# Mutating a minibinder against a LuxR C-terminal-related transcriptional regulator

The target is a LuxR C-terminal-related transcriptional regulator.

Target sequence: MFIFNLRSGVCNQTYLHGITLSLNEMLTHNPDWSYRLLCHGNPTHEKPHLTVLDFTSCTSLEQMRPDEYELLTNENGHRLLLLVHADQGKVIGPLIRDYTCSLLNIHEHIFQARDIVEASLCKRRYISPSIEQSRQRLPSIAEHIPFTNAETKVLEHMKKGKNGVQIAKLLFRSQKTISSHKRNIMKKLDVKDDFHLKVKILQCHI

Starting minibinder: GESRYLYSNEKVRERFEEIDALMESGSLSRRQLAEARFLYNVASHLVAKGNPELREDVEDFGDDFLAYVRSQ

Structure prediction before any mutation:
């Protein structure tokens, strides 16, 4: 009999109930398994196979508590599952880049507890498909970088392949005004010329 | 074991009842709405895969929840 030890740091029990419901379904196909919910502050010395934390309200990793940071950075960081929204790019990007934790998008239409459990036990990382798809395209820079309204309009037309002359006509502005907006966009994207700007637009879903 | 298995289903039913009350009173927050959507999606998926123990609970809750979401 194998006992899967689950620990929750989730303040609201609703997410925990959904996760344990999915675990129970997985266990109906694995009769030699069961799970145990480790109590918060439980004095037992059993190490959790999976720890769940709710990061859906997190706006910056700087707000992370010291105990959460320790969980993320120790040798068992792969046993940490963070609940997130897919639109938390400022948090998700650094989590994927700098840590080994798993990420579950709470709005993921379908997930399987088997994939999460297998990842935690095998030192692998589970990342929700919606997040993984966004990772294969570089994170949207427009979501991270505060463009002005004028810069946003220029960028939208550049995504459609319009040149500066065409954009100037469409927006009823001079070419010099459009060039100024392009330079500001390029500065914010940290690109040095029109070629690299075009590459950035094509490779990044901005 | 056995008791934890049954206990999880009971907690889901209790939470559905709590959310129902919040919907009736008009007090459901955006966070609670997201939580309810997550729980409903998970439970509905498992019922669709042939888990009969929550079928009635999911159907009863779903009628109210989907109507609530559309009214928002």
């Amino acid at each position: 009999m194998f006992i899967f030890n689950l620990r929750s740091g989730v303040c609201n029990q609703t997410y925990l109930h959904g996760i344990t419901l999915s675990l129970n379904e997985m266990l109906t196909h694995n009769p030699d398994w069961s799970y145990r919910l480790l109590c918060h502050g439980n004095p037992t010395h059993e190490k959790p196979h999976l720890t769940v934390l709710d990061f859906t309200s997190c706006t910056s990793l700087e707000q992370m508590r010291p105990d959460e940071y320790e969980l993320l950075t120790n040798e068992n960081g792969h046993r940490l599952l963070l609940l997130v929204h897919a639109d938390q790019g400022k948090v998700i990007g650094p989590l994927i880049r700098d840590y080994t934790c798993s990420l579950l998008n709470i709005h993921e239409h379908i997930f399987q507890a088997r994939d999460i459990v297998e990842a935690s036990l095998c030192k692998r990382r589970y990342i929700s498909p919606s997040i993984e798809q966004s990772r294969q395209r570089l994170p949207s820079i427009a979501e991270h970088i505060p463009f002005t309204n004028a810069e946003t309009k220029v960028l939208e037309h550049m995504k459609k392949g319009k040149n500066g002359v065409q954009i100037a006509k469409l927006l009823f502005r001079s070419q010099k005004t459009i060039s100024s907006h392009k330079r500001n966009i390029m500065k914010k994207l940290d690109v040095k010329d029109d070629f690299h700007l075009k590459v950035k637009i094509l490779q990044c879903h901005i | 074991g056995e008791s934890r298995y049954l206990y999880s289903n009971e907690k889901v039913r209790e939470r559905f009842e709590e959310i129902d009350a919040l919907m009736e009173s008009g007090s459901l927050s955006r966070r609670q709405l997201a939580e309810a959507r997550f729980l409903y999606n998970v439970a509905s998926h498992l019922v669709a895969k042939g888990n009969p123990e929550l079928r009635e609970d999911v159907e009863d809750f779903g009628d109210d929840f989907l109507a609530y979401v559309r009214s928002q």

All structures and binding changes here are computed predictions, unconfirmed by measurement.

## Design 1: Y5→D and F38→A

With Y5→D and F38→A in the binder, predicted binding is far weaker than at the start. Y5, on helix 1, hydrogen-bonds to the backbone of target N24 and lies against N24 and T28. F38, on helix 2, nestles among target Y15, G18, I106 and F111. The mutant cannot be placed reliably on the target. Lost aromatic packing is a likely cause, though this pair cannot show which ring matters more.

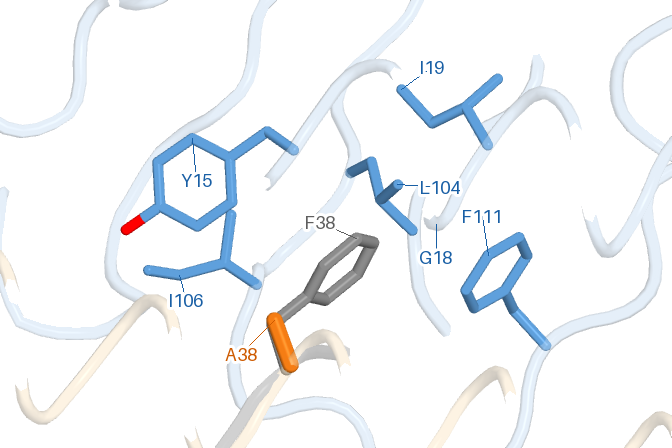
F38→A overlaid on the earlier pose, with the old side chain gray, the new one orange and target residues, including Y15, G18, I106 and F111, blue. Here and below, any dashes link polar atoms that lie close in one sampled model; the description keeps to bonds found in a majority of the models.

## Design 2: R15→Q

Predicted affinity falls with R15→Q. The helix 1 arginine hydrogen-bonds to target T14 and rests against it, whereas the glutamine version has no dependable binding geometry. Glutamine can also form hydrogen bonds, so arginine's reach or charge may be what counts.

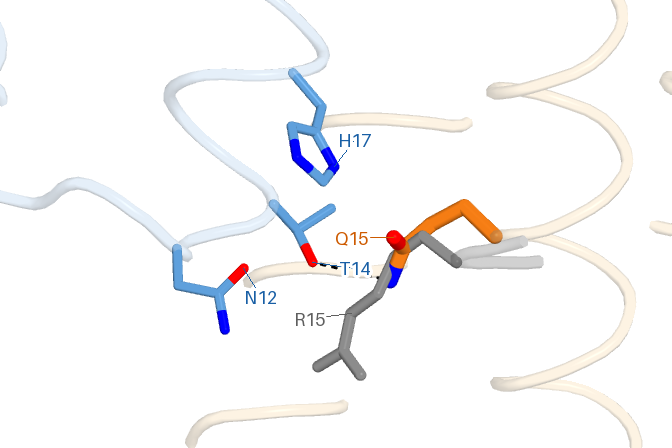
R15→Q beside target N12, T14 and H17.

## Design 3: Y5→Q and A43→I

The combination of Y5→Q and A43→I is inferior by the score, leaving the starting design as the running best. It removes the ring that meets target N24 and T28, and enlarges a helix 2 alanine that only grazes target L21. Branched isoleucine might crowd that spot, but with paired mutations and no trustworthy model of the complex, this remains a guess.

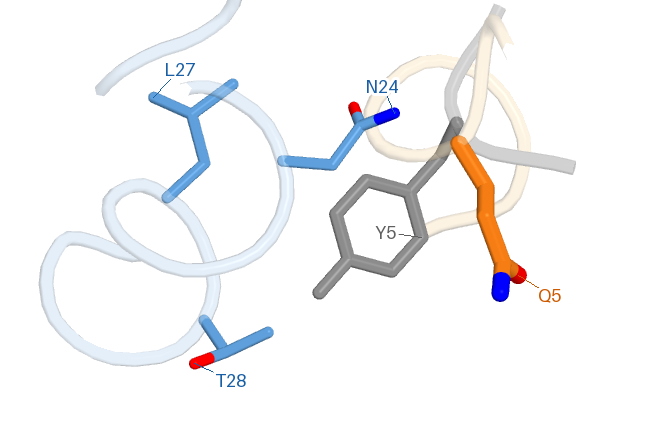
Y5→Q with target N24, L27 and T28.

## Design 4: R31→N and L66→Y

R31→N with L66→Y gives stronger predicted binding and becomes the running best. On helix 2, R31 forms a salt bridge with target D54 and a hydrogen bond to target S57. Asparagine gives these up and merely brushes target Y15. Binder position 66, on helix 3, has no lasting target contact with either side chain. The contacts do not explain the gain, but they do show that a modelled salt bridge can be dispensable.

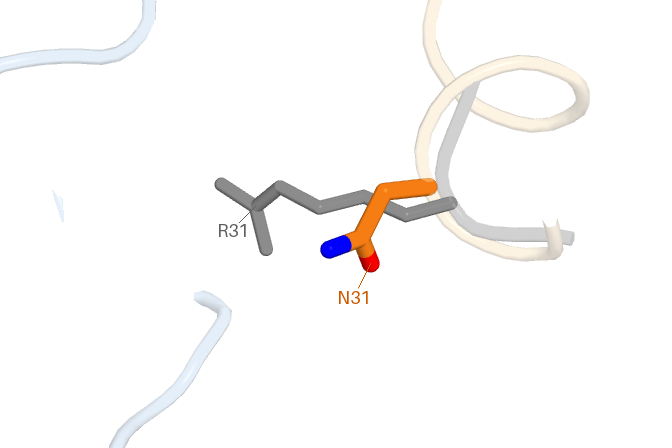
R31→N with the old binder overlaid on the new pose and no target residue near enough to draw.

## Design 5: L39→N and Y66→D

Combining L39→N with Y66→D makes predicted affinity fall sharply, and neither is kept. L39, on helix 2, sits against target T14, while binder Y66 stays off the interface. No convincing complex emerges for the mutant. Asparagine may spoil a nonpolar contact, aspartate may destabilize helix 3, or both effects may contribute.

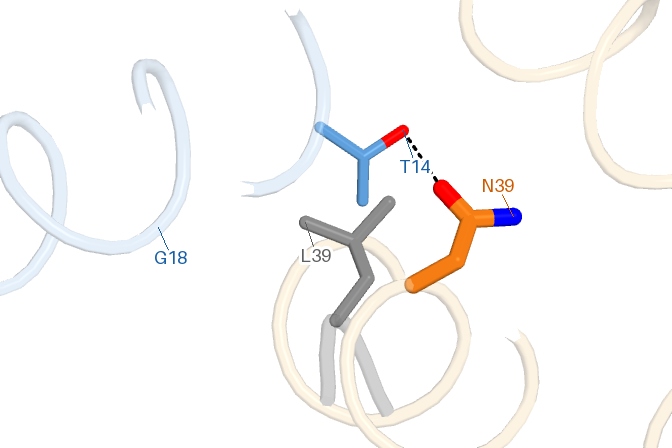
L39→N next to target T14 and G18.

## Design 6: R30→K and E35→K

The helix 2 pair R30→K and E35→K is far inferior by the score and is dropped. In the running best, R30 only skims target D87, but E35 hydrogen-bonds to target N12 and T14 and fits against them and Y15. The mutant's placement is uncertain. E35→K is the likelier culprit, since it reverses the charge and replaces a hydrogen-bond acceptor with a donor, but it is not tested alone.

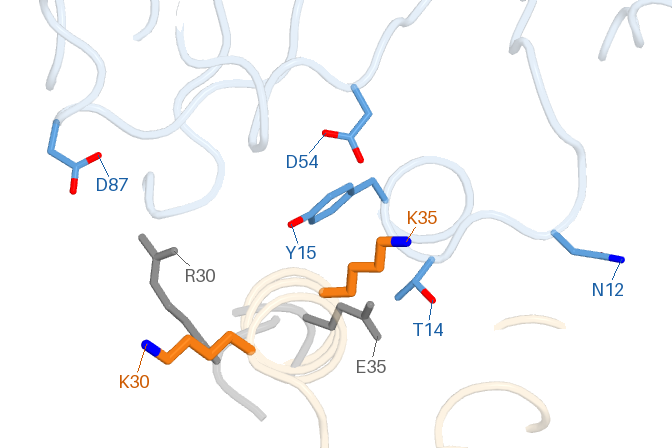
E35→K and R30→K with target N12, T14, Y15, D54 and D87.

## Design 7: S8→H

Predicted binding is weaker with S8→H, so serine stays. This helix 1 serine hydrogen-bonds to target N24. Histidine keeps that bond and also bonds to target Y35, but the binder shifts on the target. The bulkier ring may force a poorer overall fit that outweighs the added hydrogen bonding.

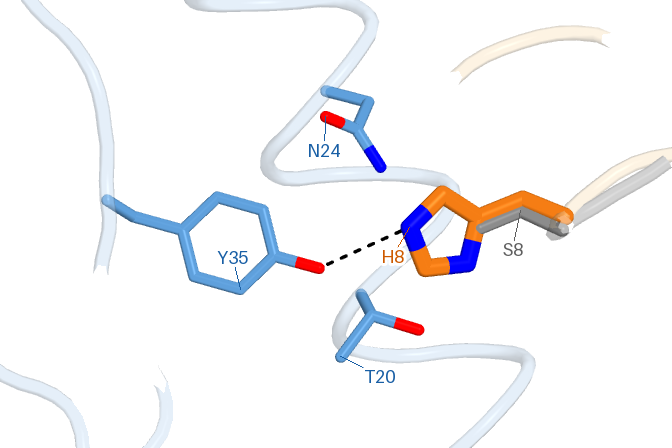
S8→H near target T20, N24 and Y35, with the old binder overlaid on the new pose.

## Design 8: Q72→A

Q72→A leaves predicted affinity about the same and is not carried forward. Neither glutamine nor alanine holds a steady target contact from the binder's C-terminal loop position, so there is presumably little to gain or lose.

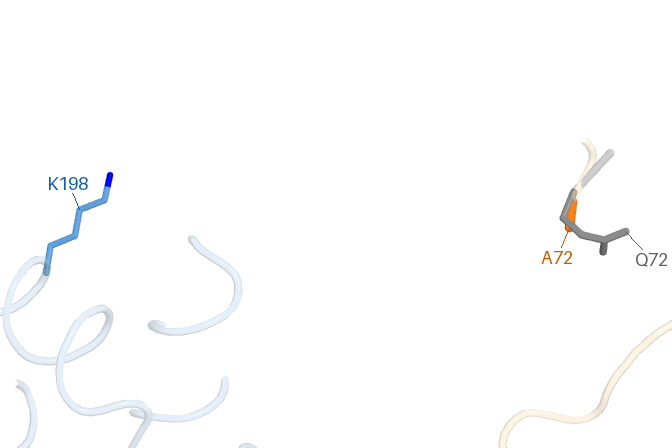
Q72→A with target K198.

## Design 9: E35→T and F38→L

With E35→T and F38→L, predicted binding is much weaker, and the running best stands. Threonine is shorter than the glutamate that bonds to target N12 and T14. Leucine is hydrophobic but lacks the broad ring that meets target Y15, G18, I106 and F111. The mutant finds no reliable binding mode, which suggests that this stretch of helix 2 depends on side-chain length and shape, although the blame cannot be divided.

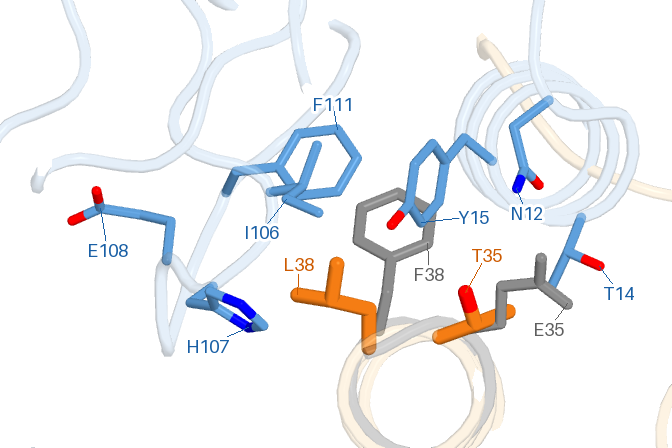
F38→L and E35→T overlaid on the earlier pose, with target residues including N12, T14, Y15, I106 and F111.

## Design 10: Y5→T

By the score, Y5→T is about level with the running best, which keeps its tyrosine. That ring leans on target N24, which threonine hardly reaches. The binder shifts, and its R4 gains a backbone hydrogen bond to target N24, possibly compensating. The ring at position 5 thus looks dispensable here, hinting that the accompanying mutations mattered more in designs 1 and 3.

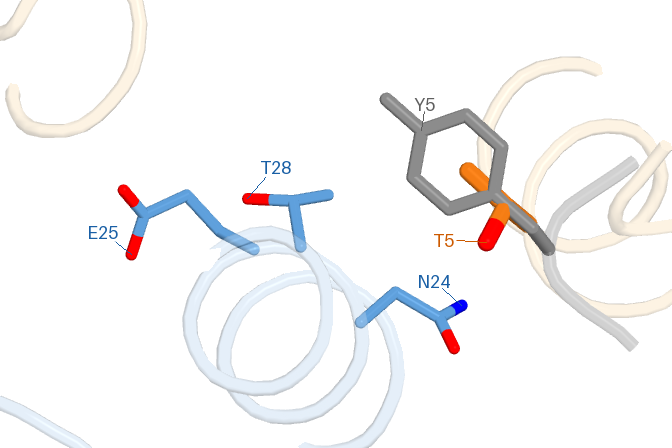
Y5→T beside target N24, E25 and T28.

## Design 11: S8→A

Predicted affinity rises with S8→A, and the mutation joins the running best. Serine's hydrogen bond to target N24 gives way to a nonpolar contact between alanine's methyl group and target L21. Alanine also favors helix formation more than serine does. Together with the histidine result, this suggests that a small, helix-friendly residue is worth more here than hydrogen bonding.

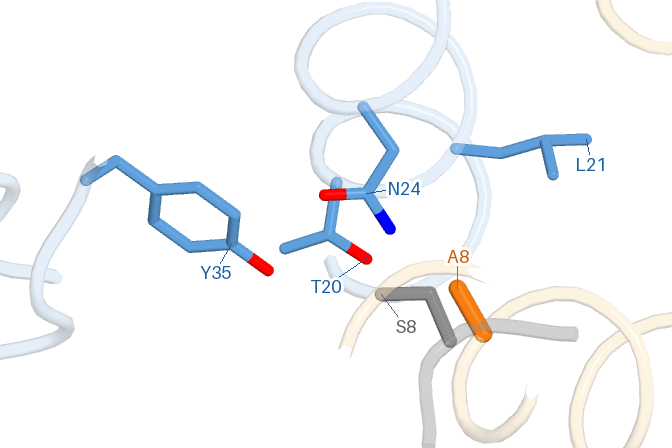
S8→A among target T20, L21, N24 and Y35.

## Design 12: L46→V and E53→A

The design carrying L46→V and E53→A is superior by the score, and both mutations are kept. On helix 2, valine lies against target L21 and E25, just as leucine does. Binder loop position 53 has no persistent target contact before or after, and binder A8 loses its packing with target L21. These contacts offer no clear explanation, and neither mutation can be credited alone.

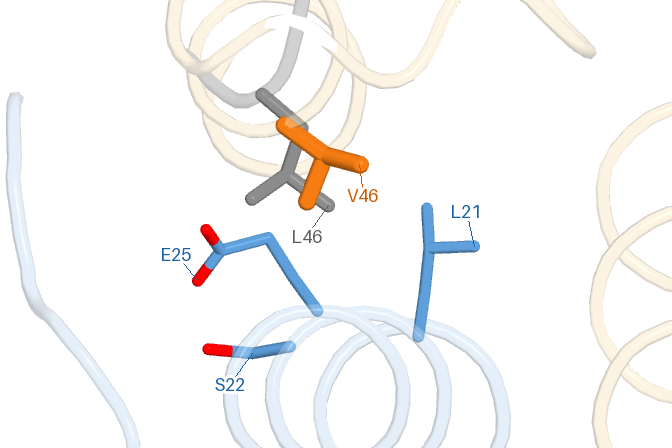
L46→V against target L21, S22 and E25.

## Design 13: K11→L and N41→D

Predicted binding is essentially unchanged by K11→L with N41→D, so neither is adopted. On helix 1, leucine rests on target H17 as lysine does, suggesting that a hydrocarbon chain suffices there. On helix 2, N41 lightly touches target H107, E108 and H109, and aspartate is similarly marginal near target E108, H109 and H196. Binder L33 gains packing with target L202 and Q203, and binder R37 bonds to the backbone of target H107, without evident net benefit.

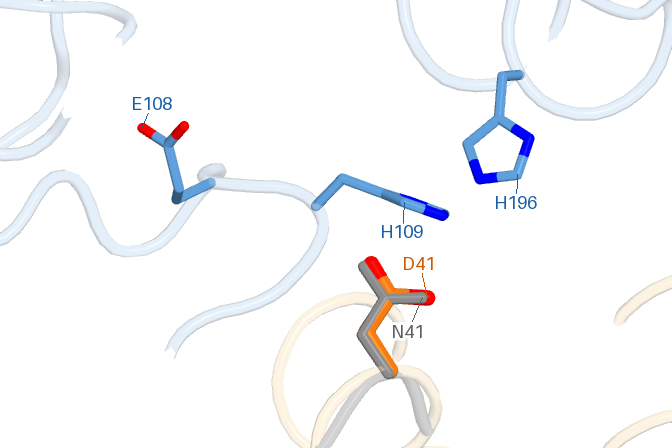
N41→D near target E108, H109 and H196, with the old binder overlaid on the new pose.

## Design 14: F38→N

F38→N alone makes predicted affinity fall steeply, and phenylalanine stays. A small polar amide replaces the ring seated among target Y15, G18, I106 and F111, and the complex can no longer be modelled with confidence. This isolates binder position 38 as important. Designs with alanine or leucine there also fare badly, consistent with a largely hydrophobic pocket that needs a big aromatic group.

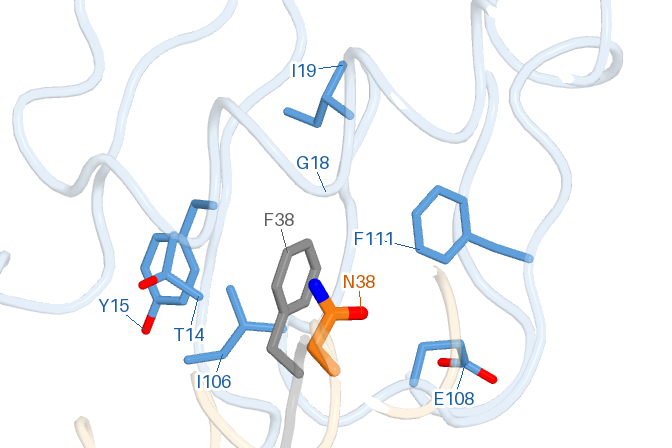
F38→N amid target residues including Y15, G18, I19, I106 and F111.

## Design 15: A34→D

A34→D yields stronger predicted binding and becomes the running best. The helix 2 alanine scarcely reaches target Y15, H85, I106 and H107. Aspartate hydrogen-bonds to H85 and H107 while packing against H85 and I106. A carboxylate is a good acceptor for histidine NH groups, so it plausibly turns a loose contact into a specific one. Binder R4 also gains a hydrogen bond to target S34.

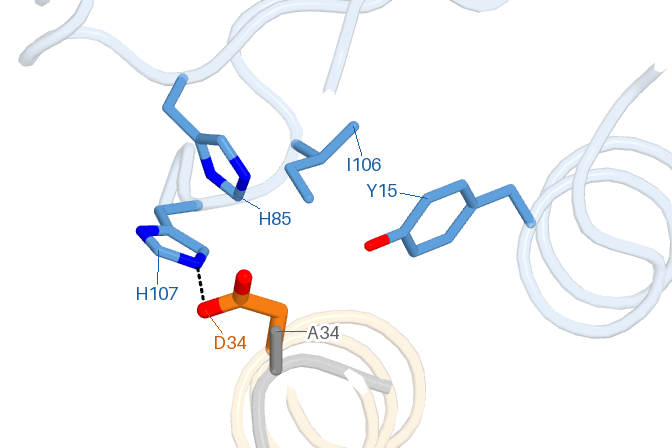
A34→D with target Y15, H85, I106 and H107.

## Design 16: R37→K and A48→S

Predicted affinity holds roughly steady with R37→K and A48→S, and this helix 2 pair is not kept. Lysine lies against target H107 as arginine does, preserving a long, positively charged side chain. Binder position 48 has no consistent target contact as either alanine or serine.

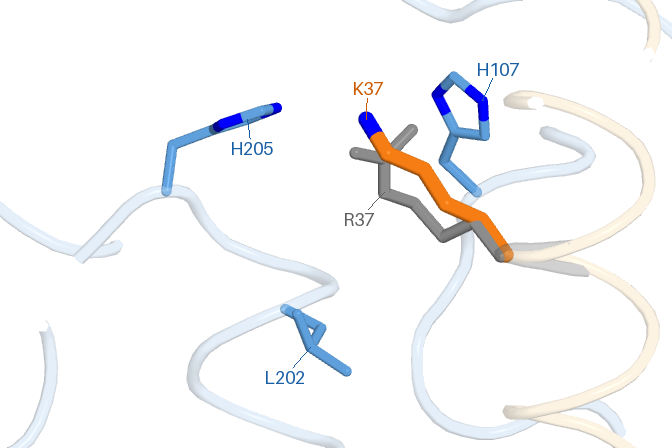
R37→K near target H107, L202 and H205, with the old binder overlaid on the new pose.

## Design 17: A48→S

On its own, A48→S is comparable to the running best by the score, so alanine remains. Neither side chain engages the target steadily, and new packing between binder Y5 and target T28 brings no clear advantage. This supports reading both mutations in design 16 as roughly neutral.

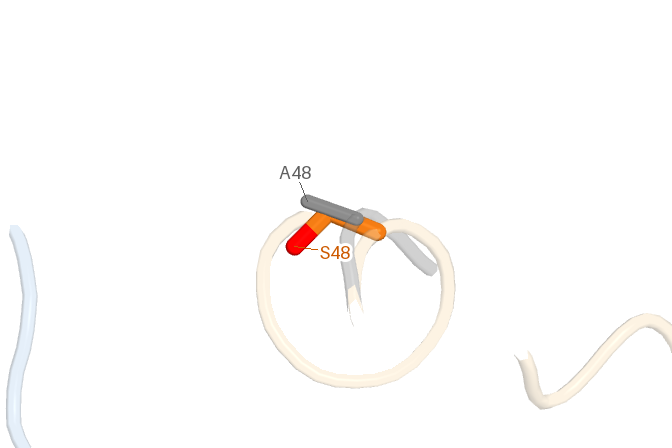
A48→S, with no target residue close enough to draw.

## Design 18: D34→L and R37→E

Pairing D34→L with R37→E gives weaker predicted binding, and both are discarded. Leucine contacts target H85, I106, H107 and Q203 but cannot make aspartate's hydrogen bonds to the histidines. Glutamate trades arginine's packing against target H107 for a hydrogen bond to target Q203.

Elsewhere, binder R30 packs against target Q203 and bonds to its backbone, binder L33 meets target L202, and binder R4 loses its bond to target S34. The new contacts apparently fail to repay the lost ones, though either mutation could be responsible.

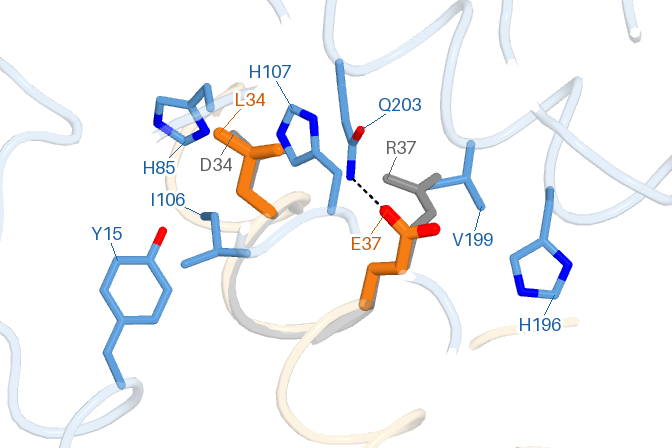
D34→L and R37→E near target residues including H85, I106, H107 and Q203, with the old binder overlaid on the new pose.

## The final design

Design 15 is the overall best, carrying S8→A, R31→N, A34→D, L46→V, E53→A and L66→Y. Its predicted binding is far stronger than that of the starting design, and its interface is modelled with confidence.

Final sequence: GESRYLYANEKVRERFEEIDALMESGSLSRNQLDEARFLYNVASHVVAKGNPALREDVEDFGDDFYAYVRSQ

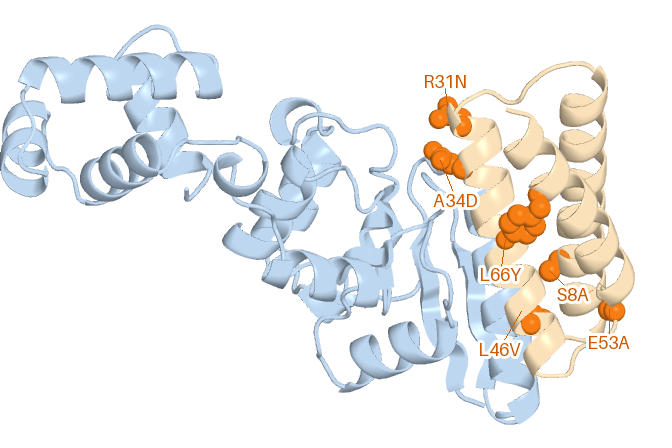
The whole final complex, with the target pale blue, the binder pale orange and side chains that differ from the start as orange spheres.

## What this target wants from a binder

The predictions favor an aromatic anchor beside acidic hydrogen-bond acceptors on helix 2. Binder F38 sits against target Y15, G18 and I106, binder D34 bonds to target H85 and H107, and binder E35 bonds to target N12 and T14. Single mutations support F38 and D34, while the evidence for E35, and for binder L39 against target T14, comes only from pairs.

On helix 1, they favor arginine at position 15, reaching target T14, and a small alanine at position 8. Binder positions 5 and 11 appear more tolerant. Nonpolar binder residues extend the modelled interface, with V42 on target G18 and F111, and V46 and L54 on target L21, though V42 and L54 are untested.

The predictions argue against shrinking binder F38, replacing R15 with glutamine or putting a bulky histidine at position 8. Less directly, they disfavor removing the carboxylates at 34 and 35, making position 39 polar or enlarging A43. Extra contacts near target L202 and Q203 come with no net predicted gain in the designs that make them.